Biochemist: The target is the nitroimidazole reductase NimA-like FMN-containing flavoprotein from Bacillales: MYSSIRLKLRECTEESAIQHFLEHAEKGFLGLSADDTPYVVPLNFVWRENAIYFHGAAEGRKVDYMQRNARGCFTVSQSYGTLTSPVPAHIDTAYMSVMLFGRLSTVDTLEEATSVMQAMIDKYMPGFYNKPLAAQHLDKHRSSLGSRTMIYKLAVESMSAKSNALQDELLFHPGMTLQDQIAKKTL

The starting nanobody, numbered sequentially along its chain, is: EVQLVESGGGLVQAGGSLRLSCAASGFSSSPLLTDWYRQAPGKQRVVVASINIVDKLTYSNSVKGRFTISRDNAKNTVYLQMNSLKPEDTAVYYCAALSFASRSNTVALYWGQGTQVTVSS

Co-folded model of the target and the binder:
């Protein structure tokens, strides 16, 4: 669950908002470490059942790191725009971000892997296929790539969220000038 | 107070069209993401379309090609244009908005009351 400090706000609403954010976000960053060496990799993912799922090769640097240390941090961040200021040092960003901490594993059952891959298809290619993914197609797909493609899971043990509020009146748009912003002197 | 109010539902023949509106008021900033959900009798509420603050659109498989979500920022309103309606589109339609709460850095999810859409054969 979330940390007690972050959960002192309206838990049901905040939890629902975080889950909603993760369901719609397109890309996240997986932080790994081994022997005090960090490694960060961008990933497409799906959020479901308190876990992050992604796919990748069965071999490589990411896999080496996960095998040496199964603990991971997955970060999802979304910018909503630049908040203007007449003072350059005060320029800021409206955003929301979520950090998810937990343990990495391989999805071992074909049933779970098929369900996850179907969720990936629905998220990144909605309506492209006219039928649900069959488990036998997933199995063939994994073996046809020259190296095996695996489904990985980060089982989330804790999370935190950080954000900076959107202020419509400060939001930068192409064509906006400092002179226009000065004319709106309520700031 | 923050409110989301749906309108535009009603009874329509299969093959017909309706346009739903979700009017937002009382928000301290523009919503980050607005969704249309629907709940058919005896079923769970599911998302059918979404639009975020940078105009990225998402549709469920069941409505893609038939429904169009759009936003009018001047009216603080999000629309769902529903064409080629089918009896299986019969549901209560809800809008939901992800937004910052009352000038805080806390993000919250807000819901409307829902509007009934009934598609007769």
């Amino acid at each position: 669950m979330y940390s007690s400090i972050r959960l002192k706000l309206r838990e049901c609403t905040e939890e629902s908002a975080i889950q909603h954010f993760l369901e719609h976000a397109e890309k996240g960053f997986l932080g790994l470490s081994a022997d005090d060496t960090p490694y960060v990799v961008p990933l497409n993912f799906v959020w479901r059942e308190n876990a992050i799922y992604f796919h990748g090769a069965a071999e490589g640097r990411k896999v080496d790191y996960m095998q040496r240390n199964a603990r991971g941090c997955f970060t999802v961040s979304q910018s909503y725009g630049t908040l203007t200021s007449p003072v350059p040092a005060h320029i800021d960003t409206a955003y929301m971000s979520v950090m998810l901490f937990g343990r990495l594993s391989t999805v071992d059952t074909l049933e779970e892997a098929t369900s996850v891959m179907q969720a990936m298809i629905d998220k990144y290619m909605p309506g492209f296929y006219n039928k649900p993914l069959a488990a036998q197609h997933l199995d063939k797909h994994r073996s046809s790539l020259g190296s095996r493609t695996m489904i990985y899971k980060l089982a989330v043990e804790s999370m935190s969220a950080k954000s900076n509020a959107l202020q419509d009146e400060l939001l930068f748009h192409p064509g906006m000038t400092l002179q226009d912003q000065i004319a709106k002197k309520t700031l | 107070e923050v409110q989301l109010v749906e309108s535009g539902g009603g009874l329509v023949q299969a093959g017909g069209s309706l346009r739903l509106s979700c009017a937002a008021s009382g928000f301290s900033s523009s919503p980050l993401l607005t969704d249309w959900y629907r709940q058919a009798p005896g079923k769970q509420r599911v998302v059918v379309a979404s639009i975020n603050i940078v105009d990225k659109l998402t549709y469920s498989n069941s409505v893609k090609g038939r429904f169009t979500i759009s936003r009018d920022n001047a009216k603080n309103t999000v629309y769902l244009q529903m064409n080629s309606l089918k009896p299986e589109d019969t549901a209560v339609y809800y809008c939901a908005a992800l937004s910052f709460a009352s000038r805080s850095n806390t993000v919250a999810l807000y819901w409307g009351q829902g509007t009934q859409v009934t598609v007769s054969s």

Structural biologist: Every structure and binding effect we discuss is a computed prediction rather than a measurement.

Biochemist: What does T106→Q do in the binder's CDR3?

Structural biologist: It is predicted to be tolerated, without a gain, so the starting design remains the incumbent, our best so far. Neither threonine nor the longer glutamine holds a steady target contact. Elsewhere, binder N61 settles against target P126 and G127, while binder N105 loses a hydrogen bond to the backbone of target S163.

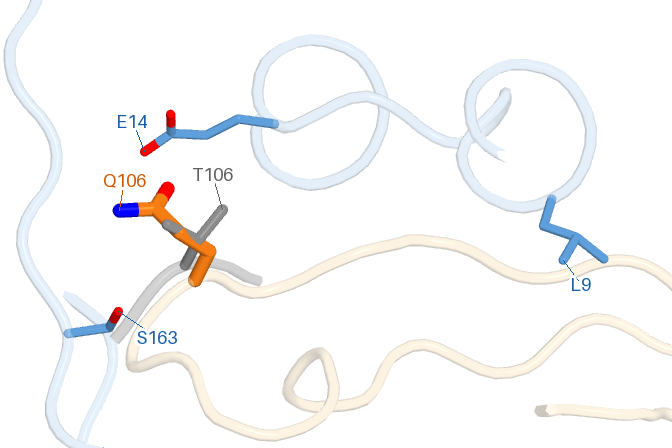
T106→Q, with the old side chain gray, the new one orange, and target L9, E14 and S163 blue. Only one of the repeated predictions is pictured each time, with dashes for its possible hydrogen bonds; only those that persist from model to model count as bonds in the text.

Biochemist: And L32→G, in CDR1?

Structural biologist: That candidate ranks lower. Leucine lies against target Y80, a good pairing of an aliphatic side chain and an aromatic ring. The glycine version cannot be placed reliably, so lost packing is only a plausible explanation.

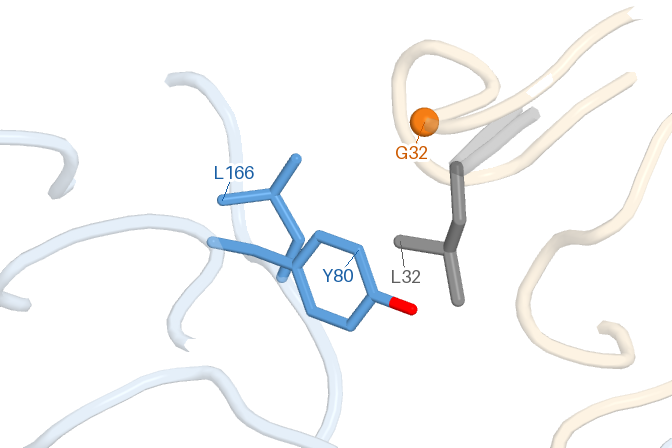
L32→G, with target Y80 and L166.

Biochemist: What about S30→T in the same loop?

Structural biologist: The ranking hardly moves, and serine stays. Both residues hydrogen-bond to target D168 through backbone and side chain, as their shared hydroxyl would suggest. Binder N105 again loses its bond to the backbone of target S163.

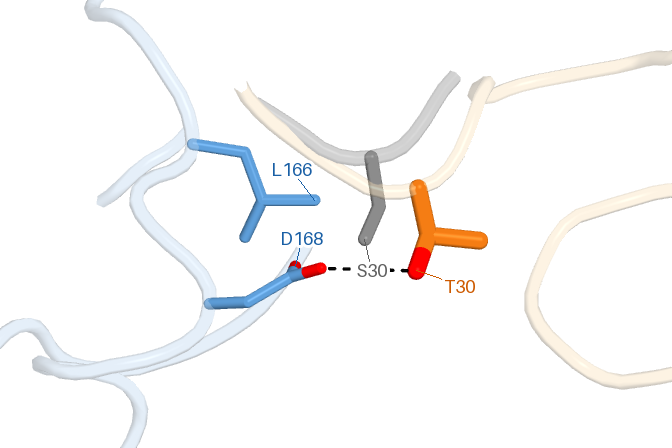
S30→T, with target L166 and D168.

Biochemist: How does A108→K fare in CDR3?

Structural biologist: It is more likely to bind, by the model, and becomes the incumbent. Alanine only grazes target A17, whereas the long lysine rests against target E14 in a loop. The added packing probably helps. A positive charge may also suit the glutamate, although no salt bridge is predicted.

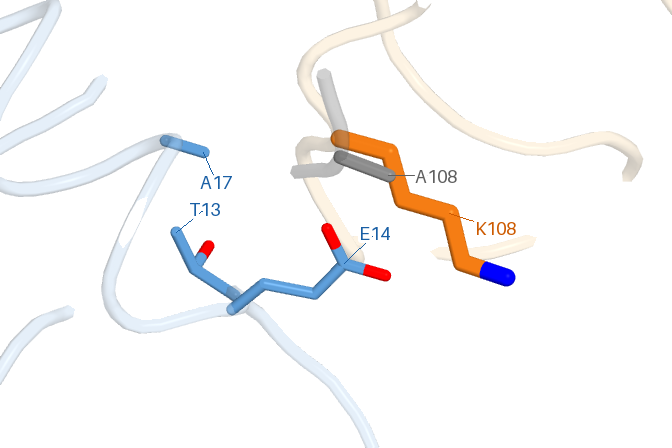
A108→K, with target T13, E14 and A17.

Biochemist: With K108 in place, what does T106→L do?

Structural biologist: This candidate ranks about level and is not kept. In the incumbent, threonine now hydrogen-bonds to the backbone of target E11. Leucine instead forms a backbone-to-backbone bond with target C12 and lies against C12 and T13. One set of loop contacts seems to compensate for the other.

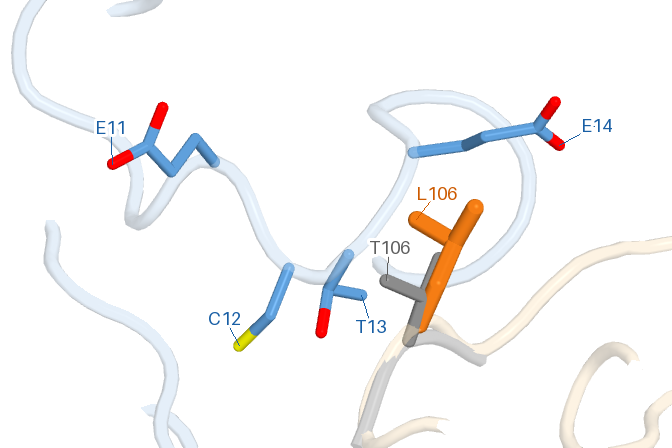
T106→L, with target E11, C12, T13 and E14.

Biochemist: And next door, N105→L?

Structural biologist: The substitution is predicted to be damaging. Asparagine's side chain hydrogen-bonds to the backbone of target S163 and A165, where a strand runs into a loop. Leucine keeps the bond from its own backbone to S163 and still touches target N164, but it has no amide. Losing those side-chain bonds, along with packing against S163, is the likely cost.

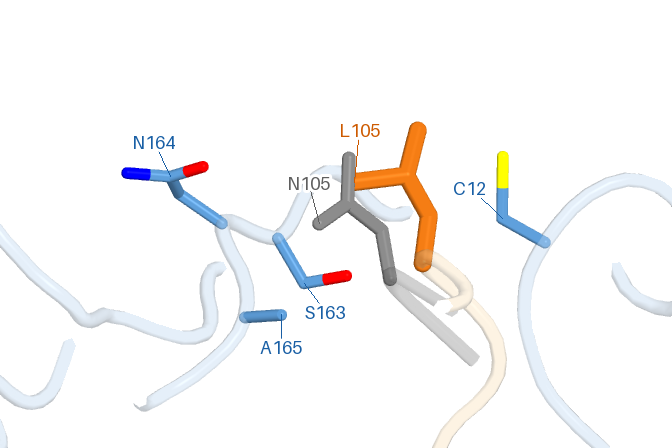
N105→L, with target C12, S163, N164 and A165.

Biochemist: Over in CDR2, what comes of V54→F?

Structural biologist: It ranks higher and is carried forward with K108. Valine has no steady partner, but phenylalanine reaches target Y80 on a strand, and contact between the aromatic side chains plausibly explains the gain. Binder L98 also picks up target F21, while binder N105 stops packing against target S163.

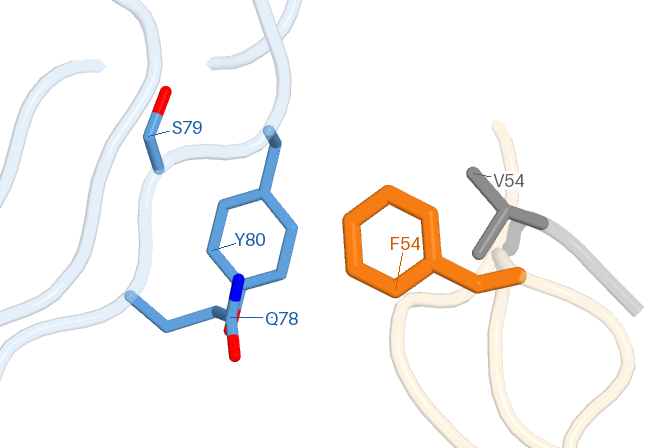
V54→F, with target Q78, S79 and Y80.

Biochemist: What happens with S29→G in CDR1?

Structural biologist: By the model, this candidate is less likely to bind, so serine stays. Serine sits against target L166, while glycine only brushes target D168. Even a small side chain seems useful here, and glycine may also make the binder loop more flexible.

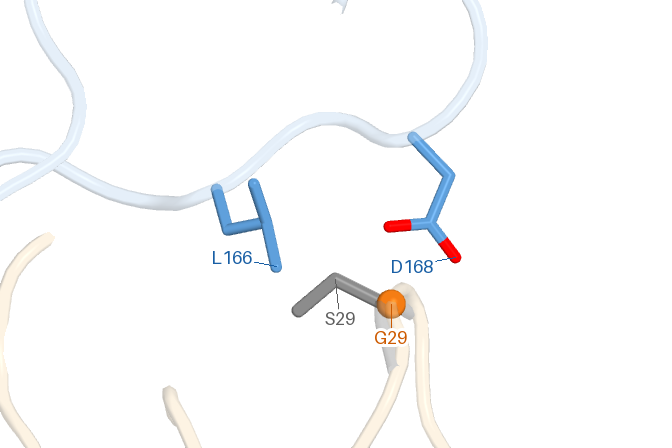
S29→G, with target L166 and D168.

Biochemist: And D35→S, at the end of CDR1?

Structural biologist: It is predicted to be tolerated, leaving the incumbent in place. Aspartate hydrogen-bonds to target H20 on a helix, and the shorter serine scarcely reaches target H20 or H24. That bond apparently contributes little overall.

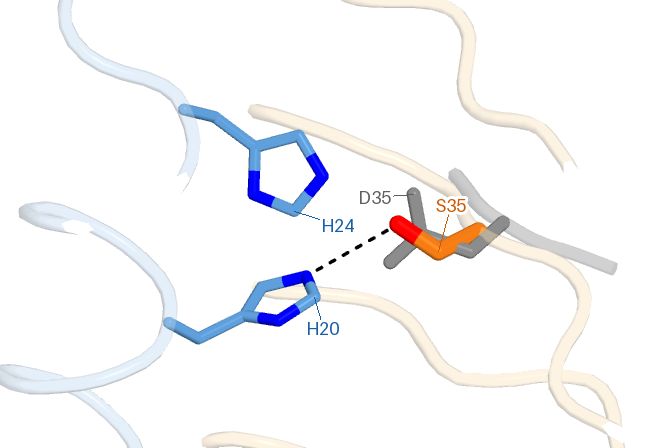
D35→S, with target H20 and H24.

Biochemist: How does N105→L fare now that the binder carries F54?

Structural biologist: It ranks lower here too. The binder's backbone bond to target S163 and the contact with target N164 survive, but the side-chain bond to the backbone of target A165 goes. Binder T106 also loses touch with target C12. The A165 bond disappears in both backgrounds, which supports a role for the amide.

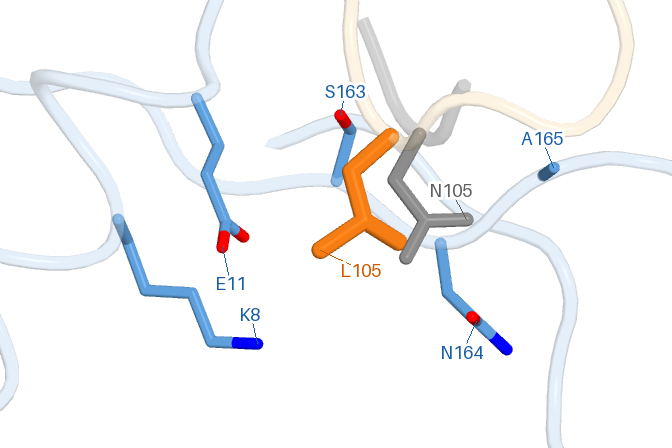
N105→L, with target K8, E11, S163, N164 and A165.

Biochemist: What about F100→I in CDR3?

Structural biologist: That candidate is far less likely to bind, by the model. Phenylalanine spans target S163, N164, A165 and L166, while isoleucine keeps the first three and misses L166. Binder L98 loses target F21, and binder T106 loses target C12.

New contacts do appear: binder L33 meets target H20, binder V107 meets target A17, and binder N105 hydrogen-bonds to target N164. I infer that the broad ring fills this site better than a smaller, branched side chain, though the contacts alone don't explain so large a drop.

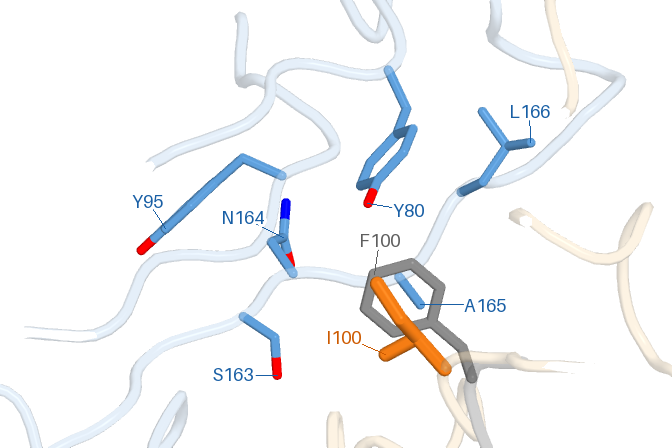
F100→I, with target Y80, Y95 and S163 through L166.

Biochemist: Back in CDR1, what does S30→R do?

Structural biologist: It ranks about the same and is not adopted. Arginine keeps the backbone bond to target D168 and replaces serine's hydroxyl bond with packing and a salt bridge to that aspartate. Binder F100 also gains target Y80. The cost of desolvating and ordering a long, charged side chain may offset these additions.

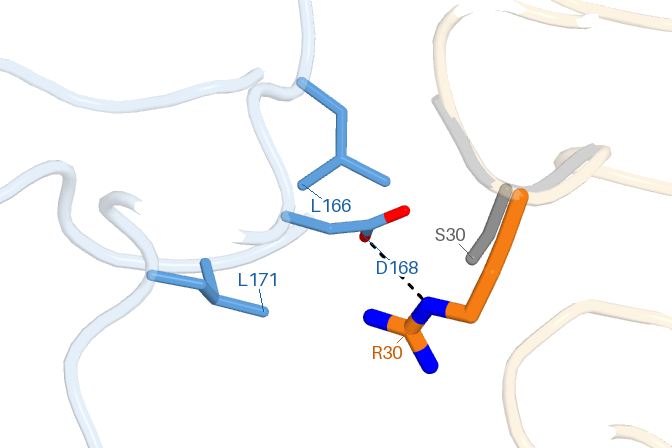
S30→R, with target L166, D168 and L171.

Biochemist: And the substitution D35→N?

Structural biologist: The model sees little difference, so aspartate remains. Asparagine preserves the hydrogen bond to target H20, suggesting that the negative charge is dispensable. In the binder's framework, Y37 gains a hydrogen bond to target H24 and N61 touches target P126, without evident benefit.

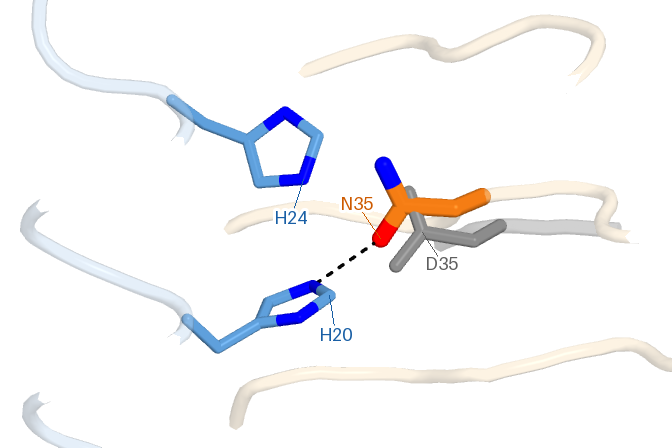
D35→N, with target H20 and H24.

Biochemist: How does L109→Y compare, in CDR3?

Structural biologist: It is predicted to be tolerated, but does not displace the incumbent. Either side chain lies against target H20. With tyrosine, that histidine loses its hydrogen bond with binder D35 and its packing with binder Y37 and L98. The larger ring may make up for what its neighbours give up.

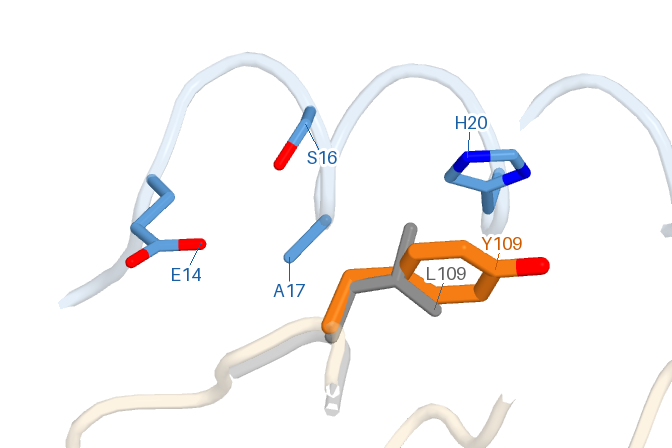
L109→Y, with target E14, S16, A17 and H20.

Biochemist: What about T106→N?

Structural biologist: The rank is essentially unchanged, and threonine stays. In this incumbent it touches target C12 and T13. Asparagine keeps only C12, while binder N105 regains packing against target S163. As with glutamine and leucine, side-chain identity seems to matter little here.

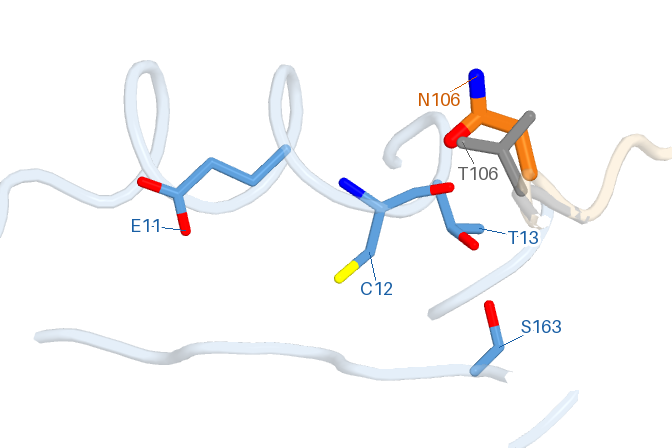
T106→N, with target E11, C12, T13 and S163.

Biochemist: What does L33→F do in CDR1?

Structural biologist: This substitution is predicted to be advantageous, and joins K108 and F54 in the incumbent. Leucine at this stage touches only target H24, whereas phenylalanine covers both H20 and H24, a helical turn apart. A flat ring plausibly suits that pair of histidines.

The surroundings shift as well. Binder F100 gains target Y80 and binder V107 gains target A17. Binder Y37 loses its hydrogen bond and packing with target H20, and binder L98 loses target F21, so the benefit may not be purely local.

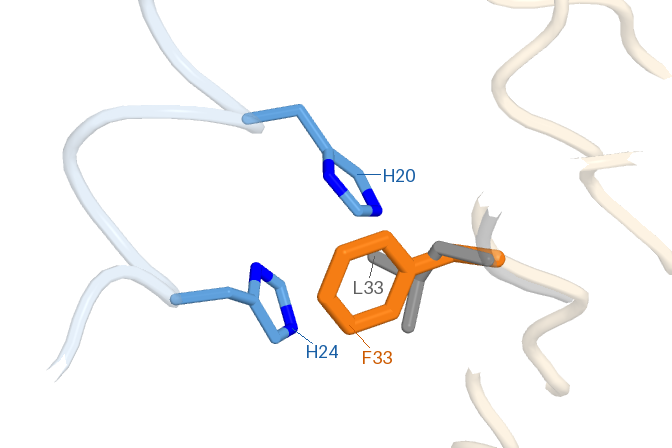
L33→F, with target H20 and H24.

Biochemist: And R103→G in CDR3?

Structural biologist: The candidate is about as likely to bind, by the model, and arginine is retained. Neither residue has a lasting target contact, which may be why removing a large, charged side chain changes so little.

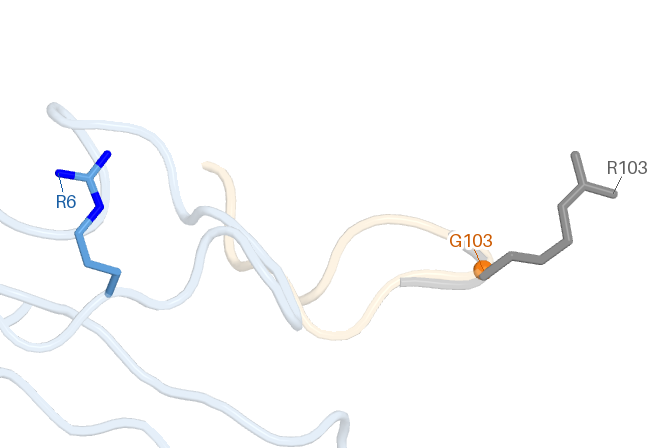
R103→G, with target R6.

Biochemist: What about S102→P beside it?

Structural biologist: It ranks alongside the incumbent and is not kept. Neither serine nor proline engages the target steadily, and the loop seems to accept proline's restricted backbone. Binder F100 trades its contact with target Y80 for one with target S163.

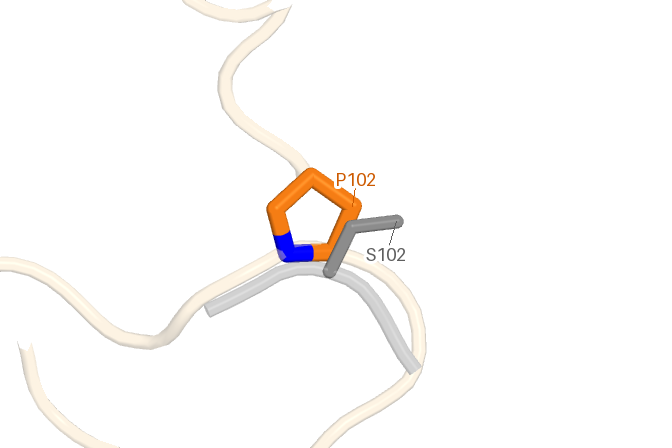
S102→P, with no target residue close enough to be drawn.

Biochemist: Which design is best overall?

Structural biologist: The one combining L33→F, V54→F and A108→K. It ranks far higher than the start, and its interface is predicted with confidence. Its sequence is: EVQLVESGGGLVQAGGSLRLSCAASGFSSSPLFTDWYRQAPGKQRVVVASINIFDKLTYSNSVKGRFTISRDNAKNTVYLQMNSLKPEDTAVYYCAALSFASRSNTVKLYWGQGTQVTVSS

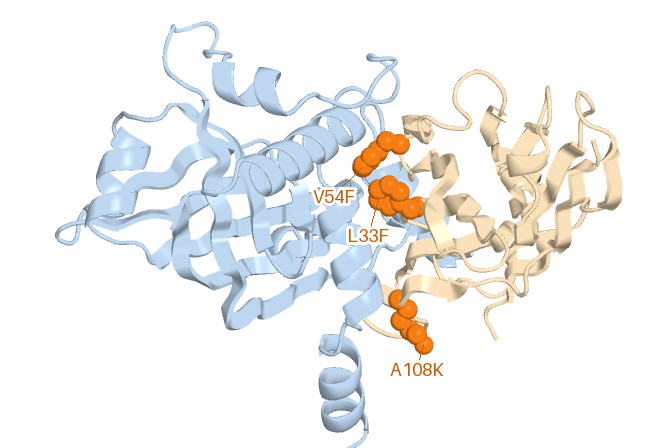
The final complex, with the target pale blue, the binder pale orange, and side chains that differ from the start as orange spheres.

Biochemist: So what does this target want from a binder?

Structural biologist: The predictions favor aromatic side chains at three binder positions: F100 against target N164 through L166, F33 across target H20 and H24, and F54 joining binder L32 and I53 around target Y80. They also favor an amide at binder 105, bonding to the backbone of target A165, and a long lysine at binder 108, reaching target E14.

There is more freedom at binder 30, where serine, threonine and arginine all engage target D168. The substitutions tried at binder 35, 102, 103, 106 and 109 are also predicted to be tolerated, so an extra contact need not mean a higher rank. Binder K56 forms a salt bridge with target E26, but no candidate tests its importance.

The predictions argue against glycine at binder 29 or 32, against leucine in place of N105, and most strongly against exchanging the ring of F100 for isoleucine.